The surface this nanobody covers on restriction endonuclease subunit S is mostly helical, with leucines set among charged and polar side chains and a loop from near the N-terminus alongside. All structures and outcomes here are computed: they describe how good an interface is predicted to be, and none has been tested experimentally.

The target sequence: MVYPKLRFPQFKDCEGWRVVRISDLLVEKKRPVKLENETEYCLVTVKRRHGGITLREVAKGKEIKVQSQFRVFTDDFLISKRQIVHCACGVLPEELDGSIVSNEYSVLNAKENVNITFFNYFCHQPIVEKSFLDCSSGIVIEKMLFKLDEWMKQEFYFPKNPKEQQAIADCLSSLDKLINEENEQIGRLKDHKKGLMQQLFPNI

The starting binder, numbered sequentially along the chain: QLQLVESGGGLVQAGGSLRLSCTASGSYNIMGWFRQGPGKEREFVAYIDAGLDITYYADSVKGRFTISRDNAKNTLYLQMNSLKSEDTAVYYCAAVPSNLRKNAVWGKGTRVTVSS

The two are predicted to dock like this:
Amino acid sequence: MVYPKLRFPQFKDCEGWRVVRISDLLVEKKRPVKLENETEYCLVTVKRRHGGITLREVAKGKEIKVQSQFRVFTDDFLISKRQIVHCACGVLPEELDGSIVSNEYSVLNAKENVNITFFNYFCHQPIVEKSFLDCSSGIVIEKMLFKLDEWMKQEFYFPKNPKEQQAIADCLSSLDKLINEENEQIGRLKDHKKGLMQQLFPNI
Amino acid sequence: QLQLVESGGGLVQAGGSLRLSCTASGSYNIMGWFRQGPGKEREFVAYIDAGLDITYYADSVKGRFTISRDNAKNTLYLQMNSLKSEDTAVYYCAAVPSNLRKNAVWGKGTRVTVSS
């Protein structure tokens, strides 16, 4: 069991963070779609460096060359199998609900008592980012392919209490929201957020 | 609905002090101060986190400015001491609502002029 250097007062006397497997936290979702020629579909991009998920294009089924497509919904966690070594993962936002992705992506969803927004920030930790590389194979980084089944077996310290998960997520999301409402001149606030990540998560 | 009303700006001589206030009419996760000097981009000054009860300051104001709040009045303060001419700016209060689906809210700003 490990304890963060900084903890919300209401959890100060609570149990520390325990070792869990990723498979205890997430489940893979596969929701095949039969593309219809005249139906429009939203396709998405998962940006590198935890940059979020954005609309790539809207296309009719007949225009989509890869016919094997899968539905994704709000709060799905998407991993780009080829770009995850550059931290191309994120949570599908509400405005992109019902989009489609190819087999390029692993699609996961939170299990009971797991806050997906917290999990997204949890993946910003260097130890978790290293696990993306460790669970990928290839000769050069630009051609590595992520092995989801190996990553799902990885173990990390994790806070079991969803209220603590929510409090941390709210804190970090609020700071991101303030940073995003300001412009590029908030560089020091971004560095401060990096420090909060180190203090709110146990040092391992 | 989160609404912000600022006050306390004015003209002050270098080395002097001034206290800014920002009254919020809602709940928030984070409140802070920003400023925009003549011909400059808006820059961060300080923030306070409601849950962790922590504060953070830009290097340019550290040791001279103090951010605080009065929970009973739902009011954010910025105590500005040892003022310099480069502190001349419009000071903006900002807050992130408890409902994170909503954007950050900004006050209208209050002008601080530091004369030599």
């Amino acid at each position: 069991m490990v304890y963060p250097k900084l903890r919300f007062p209401q959890f100060k006397d609570c149990e520390g963070w325990r070792v869990v497997r990723i498979s205890d936290l997430l489940v893979e979702k596969k929701r095949p779609v039969k593309l219809e020629n005249e139906t429009e579909y939203c396709l998405v991009t998962v940006k590198r460096r935890h940059g979020g998920i954005t609309l790539r294009e809207v296309a009719k089924g007949k225009e989509i060359k890869v016919q094997s497509q899968f539905r994704v919904f709000t709060d799905d966690f998407l991993i780009s199998k080829r770009q995850i070594v550059h931290c191309a993962c994120g949570v599908l936002p509400e405005e992109l609900d019902g989009s489609i992705v190819s087999n390029e992506y692993s699609v996961l969803n939170a299990k009971e008592n797991v806050n997906i927004t917290f999990f997204n920030y949890f993946c910003h930790q260097p130890i978790v980012e290293k696990s993306f590389l460790d669970c990928s194979s290839g000769i050069v980084i630009e051609k590595m392919l992520f092995k989801l089944d190996e990553w799902m077996k990885q173990e990390f310290y994790f806070p079991k209490n969803p209220k603590e998960q929510q409090a941390i997520a709210d804190c970090l999301s609020s700071l991101d929201k303030l940073i995003n409402e300001e412009n590029e001149q908030i560089g020091r606030l971004k560095d401060h957020k990096k420090g909060l990540m180190q203090q709110l998560f146990p040092n391992i | 609905q989160l609404q912000l009303v600022e006050s306390g700006g004015g003209l002050v001589q270098a080395g002097g002090s001034l206290r800014l206030s920002c009254t919020a009419s809602g709940s928030y996760n984070i409140m802070g101060w920003f400023r925009q000097g003549p011909g400059k981009e808006r820059e961060f000054v300080a923030y306070i986190d409601a849950g962790l009860d922590i504060t953070y300051y830009a290097d340019s104001v550290k040791g001279r400015f103090t951010i605080s709040r009065d929970n009973a009045k739902n009011t954010l303060y910025l105590q500005m001491n040892s003022l310099k001419s480069e502190d001349t700016a419009v000071y903006y209060c900002a807050a992130v609502p408890s409902n994170l689906r909503k954007n950050a809210v900004w006050g209208k700003g209050t002008r601080v002029t530091v004369s030599s």

Each step mutates the parent sequence, meaning the best binder so far, and only improvements carry forward.

Step 1 pairs Leu52Thr in CDR2 with Leu100Phe in CDR3, and the predicted outcome for target engagement is a large loss. In the parent, Leu52 rests against target Leu6 and Phe8, while Leu100 lies along target Asp170, Ser174 and Lys177. The variant cannot be placed reliably. Less hydrophobic surface at 52 or extra bulk at 100 could be responsible.

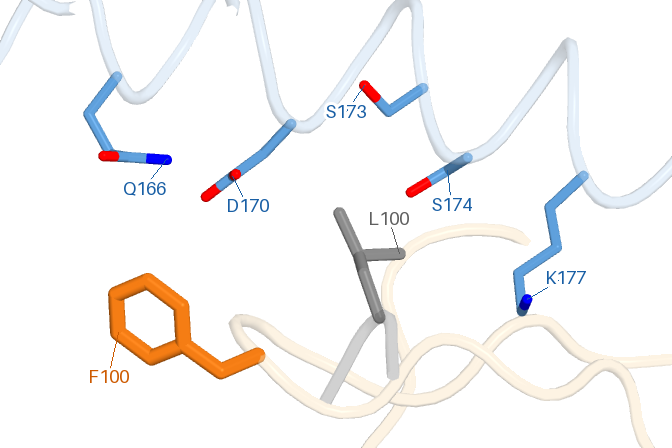
Leu100Phe overlaid on the parent's pose near target Asp170, Ser174 and Lys177, with the old side chain gray, the new one orange and target residues blue. Here and below, any dashes link polar atoms that lie close in one sampled model; the text follows the consensus of the predictions, so the two can differ.

In step 2's Ile54Gly variant, the modelled bond with the target is much weaker than in the parent. Ile54, in CDR2, covers target Leu196. Glycine removes that side chain and may loosen the loop, which could explain why no dependable binding mode emerges.

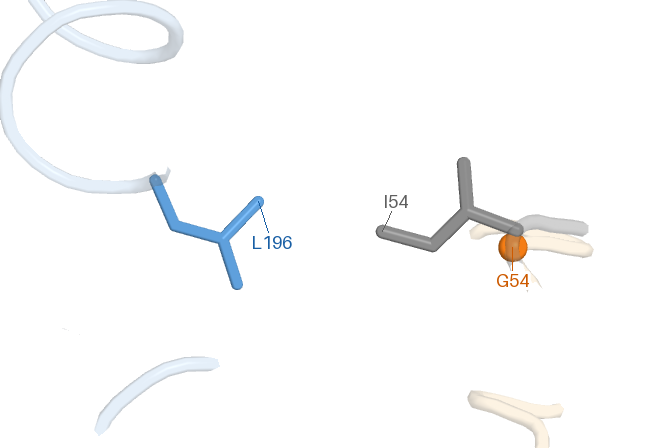
Ile54Gly overlaid on the parent's pose beside target Leu196.

At step 3, Ile30Tyr with Leu52Val sharply reduces predicted binding. Ile30, in CDR1, sits against target Ser174 and Leu175, where a tyrosine may be too large, while valine at 52 has less reach toward target Leu6 and Phe8. The variant's placement is uncertain, and the two effects cannot be separated.

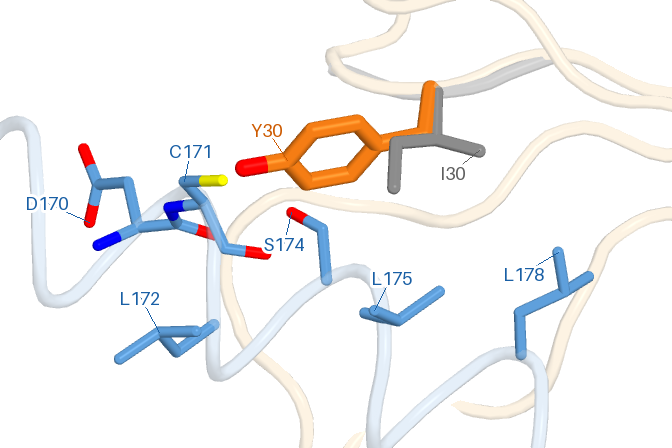
Ile30Tyr overlaid on the parent's pose near target Ser174, Leu175 and Leu178.

Adding Arg101Glu in step 4 is expected to make binding far weaker. This CDR3 arginine only grazes target Glu94, yet the variant has no trustworthy pose. A plausible reason is that the charge reversal brings two carboxylates close together.

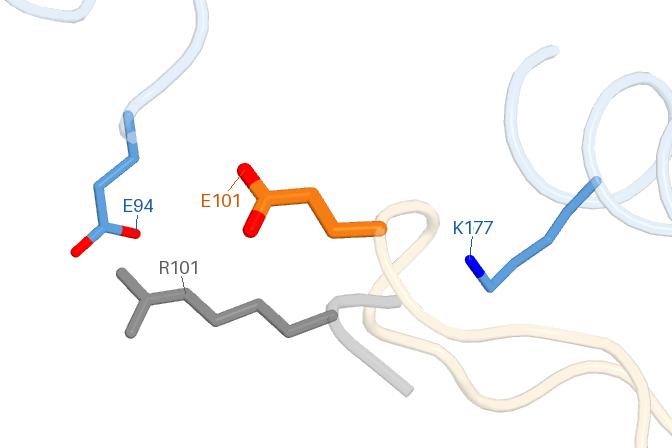
Arg101Glu overlaid on the parent's pose with target Glu94 and Lys177.

With Gly51Ser and Val96Ile in step 5, computed affinity decreases steeply. Gly51 in CDR2 skims target Phe8 and Pro9, and Val96 in CDR3 nestles against target Ser174, Lys177 and Leu178. Both mutations add volume, so crowding at either site might be why the variant docks unconvincingly.

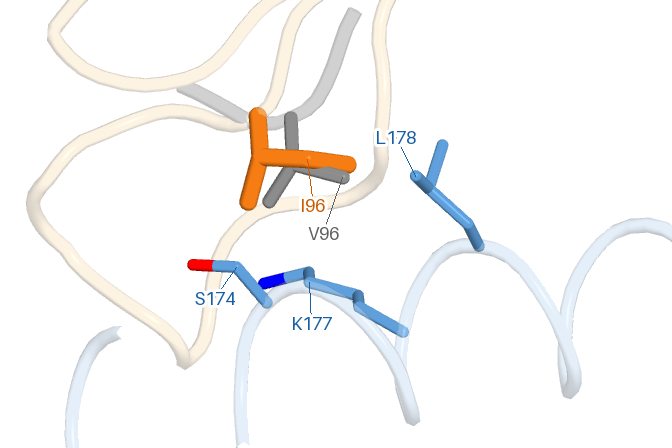
Val96Ile with target Ser174, Lys177 and Leu178.

Step 6 is Leu52Glu alone, and the predicted call is far worse. No reliable complex results, probably because a carboxylate is a poor substitute for leucine against the nonpolar side chains of target Leu6 and Phe8.

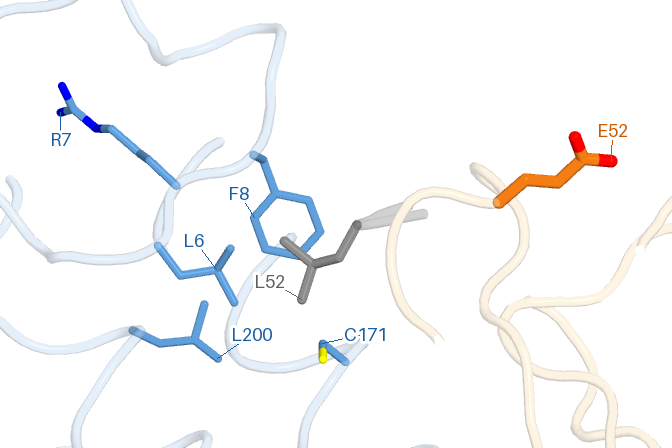
Leu52Glu overlaid on the parent's pose near target Leu6, Arg7 and Phe8.

For Ile54Leu in step 7, the predicted outcome is improved engagement. Where isoleucine leans on target Leu196, leucine makes glancing contact with target Leu6, His192 and Leu196. Moving the side-chain branch outward may suit the loop, but such light contacts do not explain the gain. Leu54 joins the parent sequence.

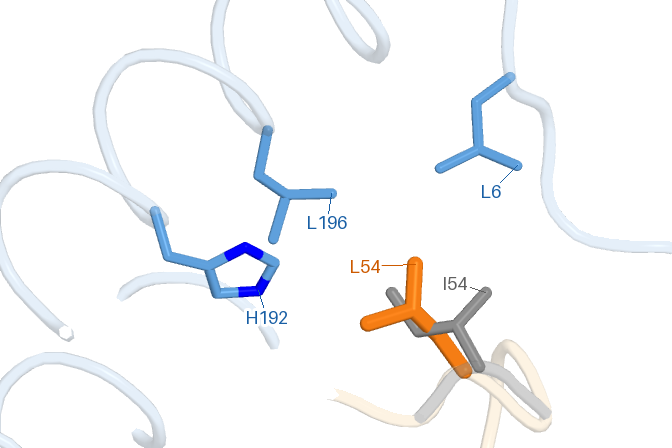
Ile54Leu with target Leu6, His192 and Leu196.

In the Asp49Asn variant of step 8, modelled binding is weaker than in the new parent. Asp49, in CDR2, brushes target Cys171, and the neutral amide brushes both that residue and target Phe8. Elsewhere, binder Phe44 loses its contact with target Glu182. Little at the mutated site accounts for the decline.

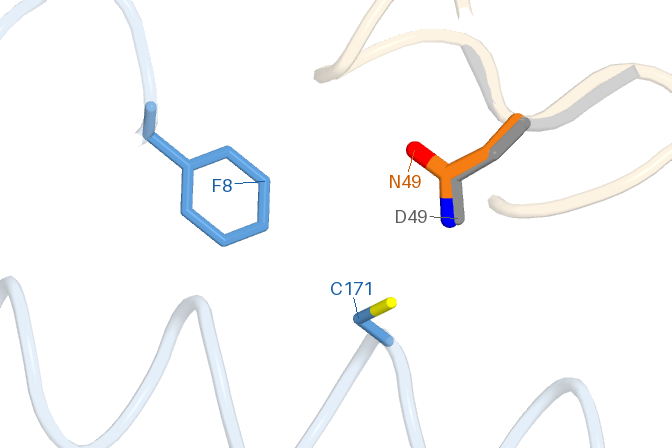
Asp49Asn with target Phe8 and Cys171.

At step 9, Leu52Phe reduces predicted binding. The ring keeps leucine's contacts with target Leu6 and Phe8 and also reaches Cys171 and Leu200. However, binder Phe44 and Tyr47 come off target Glu182 and Leu178, respectively, and binder Trp106 loses a hydrogen bond to target Glu181. Fitting the larger residue may shift the rest of the nanobody.

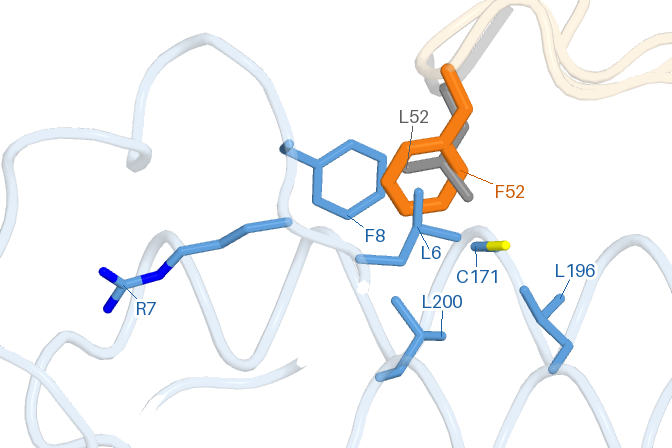
Leu52Phe among target Leu6, Phe8, Cys171 and Leu200.

Adding Tyr56Ile and Val96Leu in step 10 is expected to weaken binding greatly. Tyr56, just past CDR2, lies against target Leu189 and His192, and Val96 against target Ser174 and Lys177. The variant finds no convincing position. Losing the ring, enlarging residue 96, or both could be the cause.

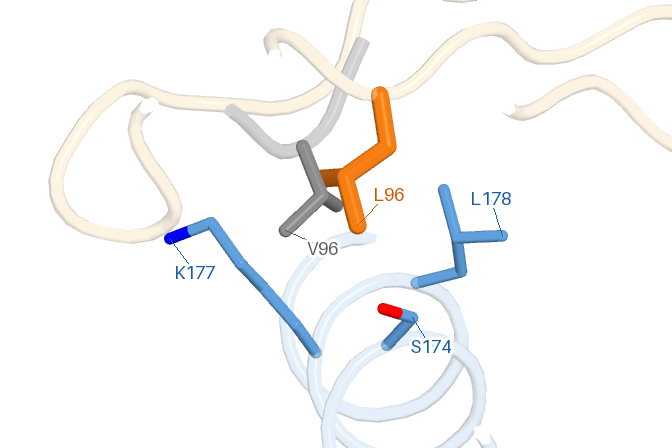
Val96Leu with target Ser174, Lys177 and Leu178.

As a result of Ala104Val in step 11, computed affinity increases. Alanine, late in CDR3, meets only target Glu181, whereas valine also reaches Lys177, probably using the nonpolar stems of these charged residues. The gain comes even though binder Asp59 loses its salt bridge to target Arg188. Val104 is carried forward alongside Leu54.

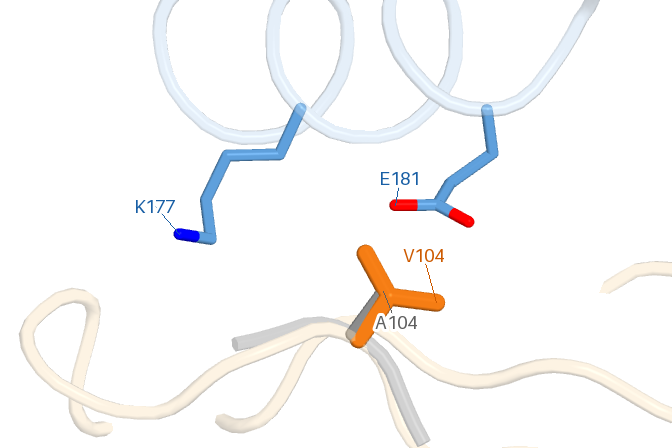
Ala104Val with target Lys177 and Glu181.

Step 12 tries Asp49Asn on this updated parent, and the predicted call is essentially no difference. Aspartate lightly touches target Phe8 and Cys171, asparagine only Cys171, and binder Leu54 settles onto target Leu196. Simply removing the charge helps in neither background, so the parent stays as it is.

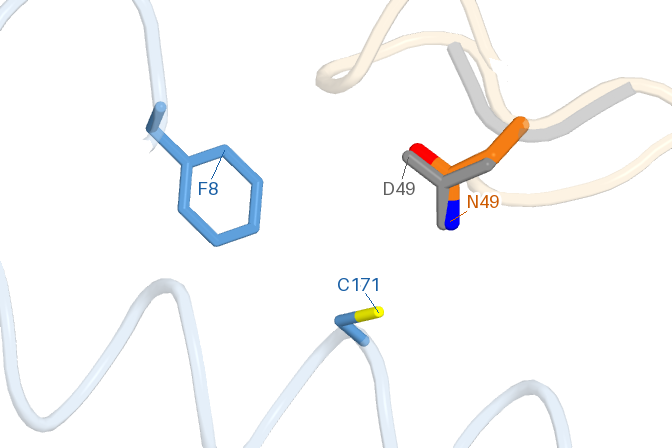
Asp49Asn beside target Phe8 and Cys171.

The predicted outcome of Asn29Ser in step 13 is a loss of engagement. Both versions of this CDR1 residue hydrogen-bond to target Ser174, so the contacts leave the result unexplained. The shorter serine may make the bond with poorer geometry.

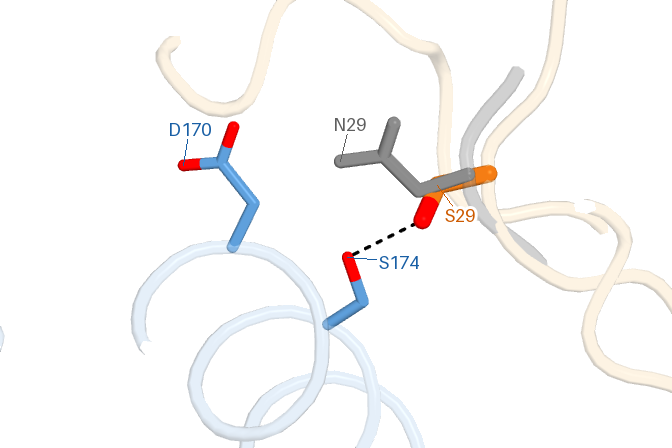
Asn29Ser with target Asp170 and Ser174.

In step 14's Leu100Lys variant, the modelled hold on the target is far weaker than the parent's. Leucine's packing against target Asp170 and Ser174 disappears, and lysine offers only a backbone hydrogen bond to target Lys177. Binder Asp59 regains its salt bridge with target Arg188, but that apparently cannot replace the nonpolar cover on the helix.

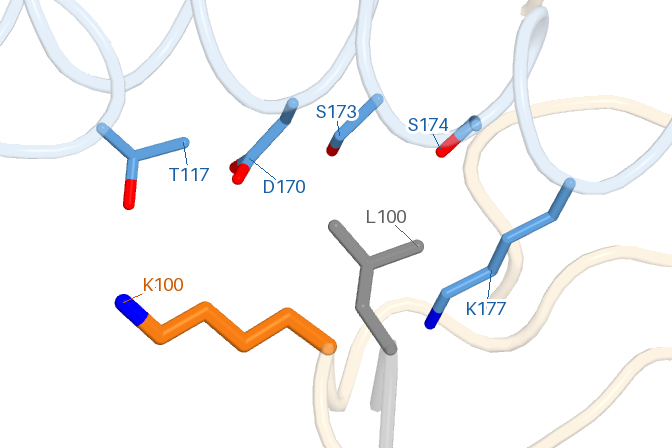
Leu100Lys near target Asp170, Ser174 and Lys177.

At step 15, Asp49Met together with Arg101Lys boosts predicted binding. Methionine packs against target Cys171, which aspartate only skims, and binder Leu54 closes onto target Leu196. Arg101 forms a salt bridge with target Glu94 in this parent, while lysine keeps the charge but scarcely reaches it. Better hydrophobic packing is a reasonable explanation, although neither mutation is tested alone. Both enter the parent sequence.

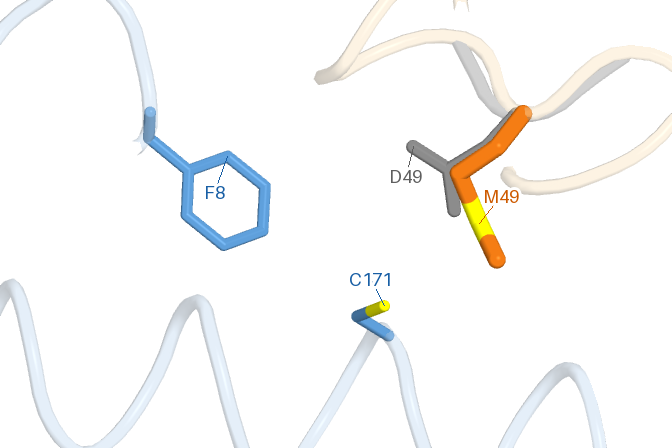
Asp49Met with target Phe8 and Cys171.

Adding Tyr47Phe in step 16 is expected to make binding weaker. The ring, just before CDR2, still lies against target Leu175, Leu178 and Leu189, but loses both its hydrogen bond and its packing with His192. Binder Asn29 and Leu54 gain contacts, while Ile30, Glu41 and Arg42 lose theirs with target Leu178, Asn183 and Glu181, respectively. The hydroxyl may help orient the whole binding face.

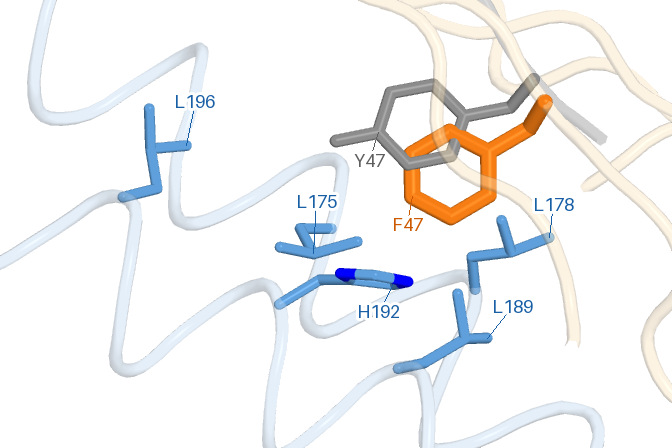
Tyr47Phe among target Leu175, Leu178, Leu189 and His192.

With Tyr56Ser in step 17, computed affinity decreases. Tyrosine spans target Leu189 and His192, whereas serine makes no lasting contact, presumably being too short. The hydrogen bonds from binder Tyr47 to target His192 and from binder Glu41 to target Asn183 also go, as does binder Ile30's contact with target Leu178.

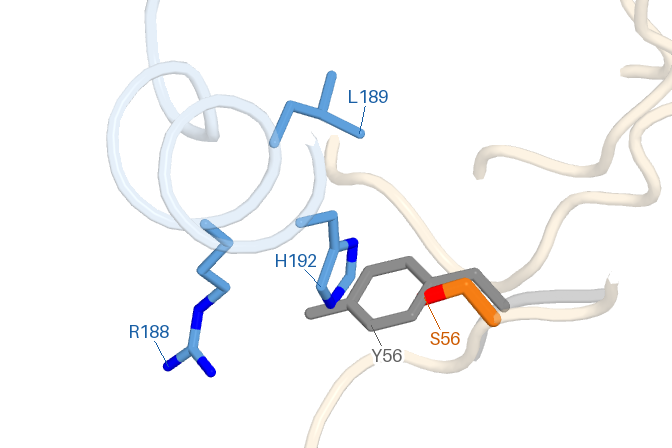
Tyr56Ser with target Arg188, Leu189 and His192.

Step 18 is Tyr56Gln, and the predicted call is worse. Glutamine is longer than serine but likewise fails to hold target Leu189 and His192, suggesting that the ring's broad face matters. Elsewhere, binder Arg42 switches from target Glu181 to Glu182, binder Val104 picks up target Leu178 as Ile30 leaves it, and binder Glu41 loses its hydrogen bond.

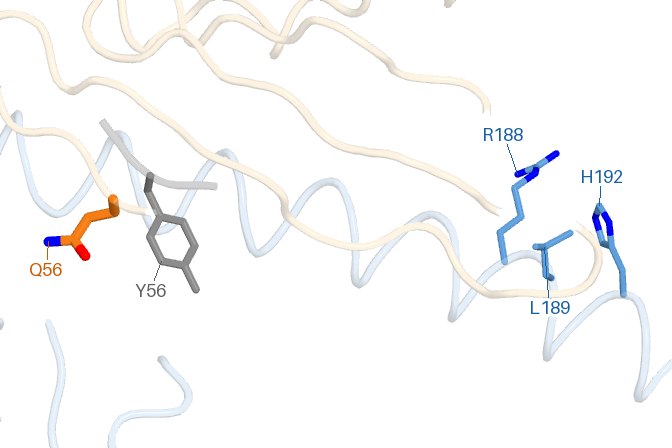
Tyr56Gln with target Arg188, Leu189 and His192.

The best design in the series is therefore the step 15 variant, carrying Asp49Met, Ile54Leu, Arg101Lys and Ala104Val. It ranks far above the start, and its interface is predicted with confidence.

Its sequence: QLQLVESGGGLVQAGGSLRLSCTASGSYNIMGWFRQGPGKEREFVAYIMAGLDLTYYADSVKGRFTISRDNAKNTLYLQMNSLKSEDTAVYYCAAVPSNLKKNVVWGKGTRVTVSS

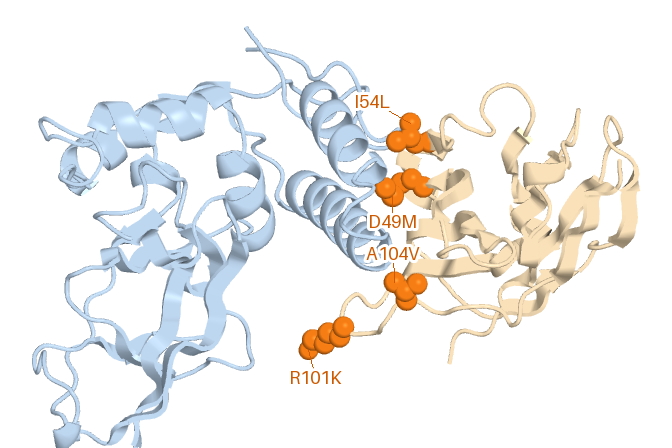
The whole final complex, with the target pale blue, the binder pale orange and side chains that differ from the start as orange spheres.

Against this target, the predictions favor closely fitted hydrophobic side chains supported by polar contacts. Binder Ile30, Phe34, Val96, Leu100 and Val104 cover the target helix from Asp170 to Glu181. Binder positions 47 and 56 do best as tyrosines against target Leu189 and His192, with the hydroxyl at 47 supplying a hydrogen bond. In CDR2, leucine is preferred at 52, facing target Leu6 and Phe8, and at 54, facing target Leu196. Methionine at 49 and lysine at 101 are favored as a pair, and asparagine at 29 is preferred over serine opposite target Ser174.

The predictions argue against glutamate at 52 or 101, lysine at 100, glycine at 54, phenylalanine at 47 or 52, and trading the ring at 56 for a smaller polar side chain. Extra bulk at 30, 51, 96 or 100 also looks risky, though that evidence comes only from paired mutations.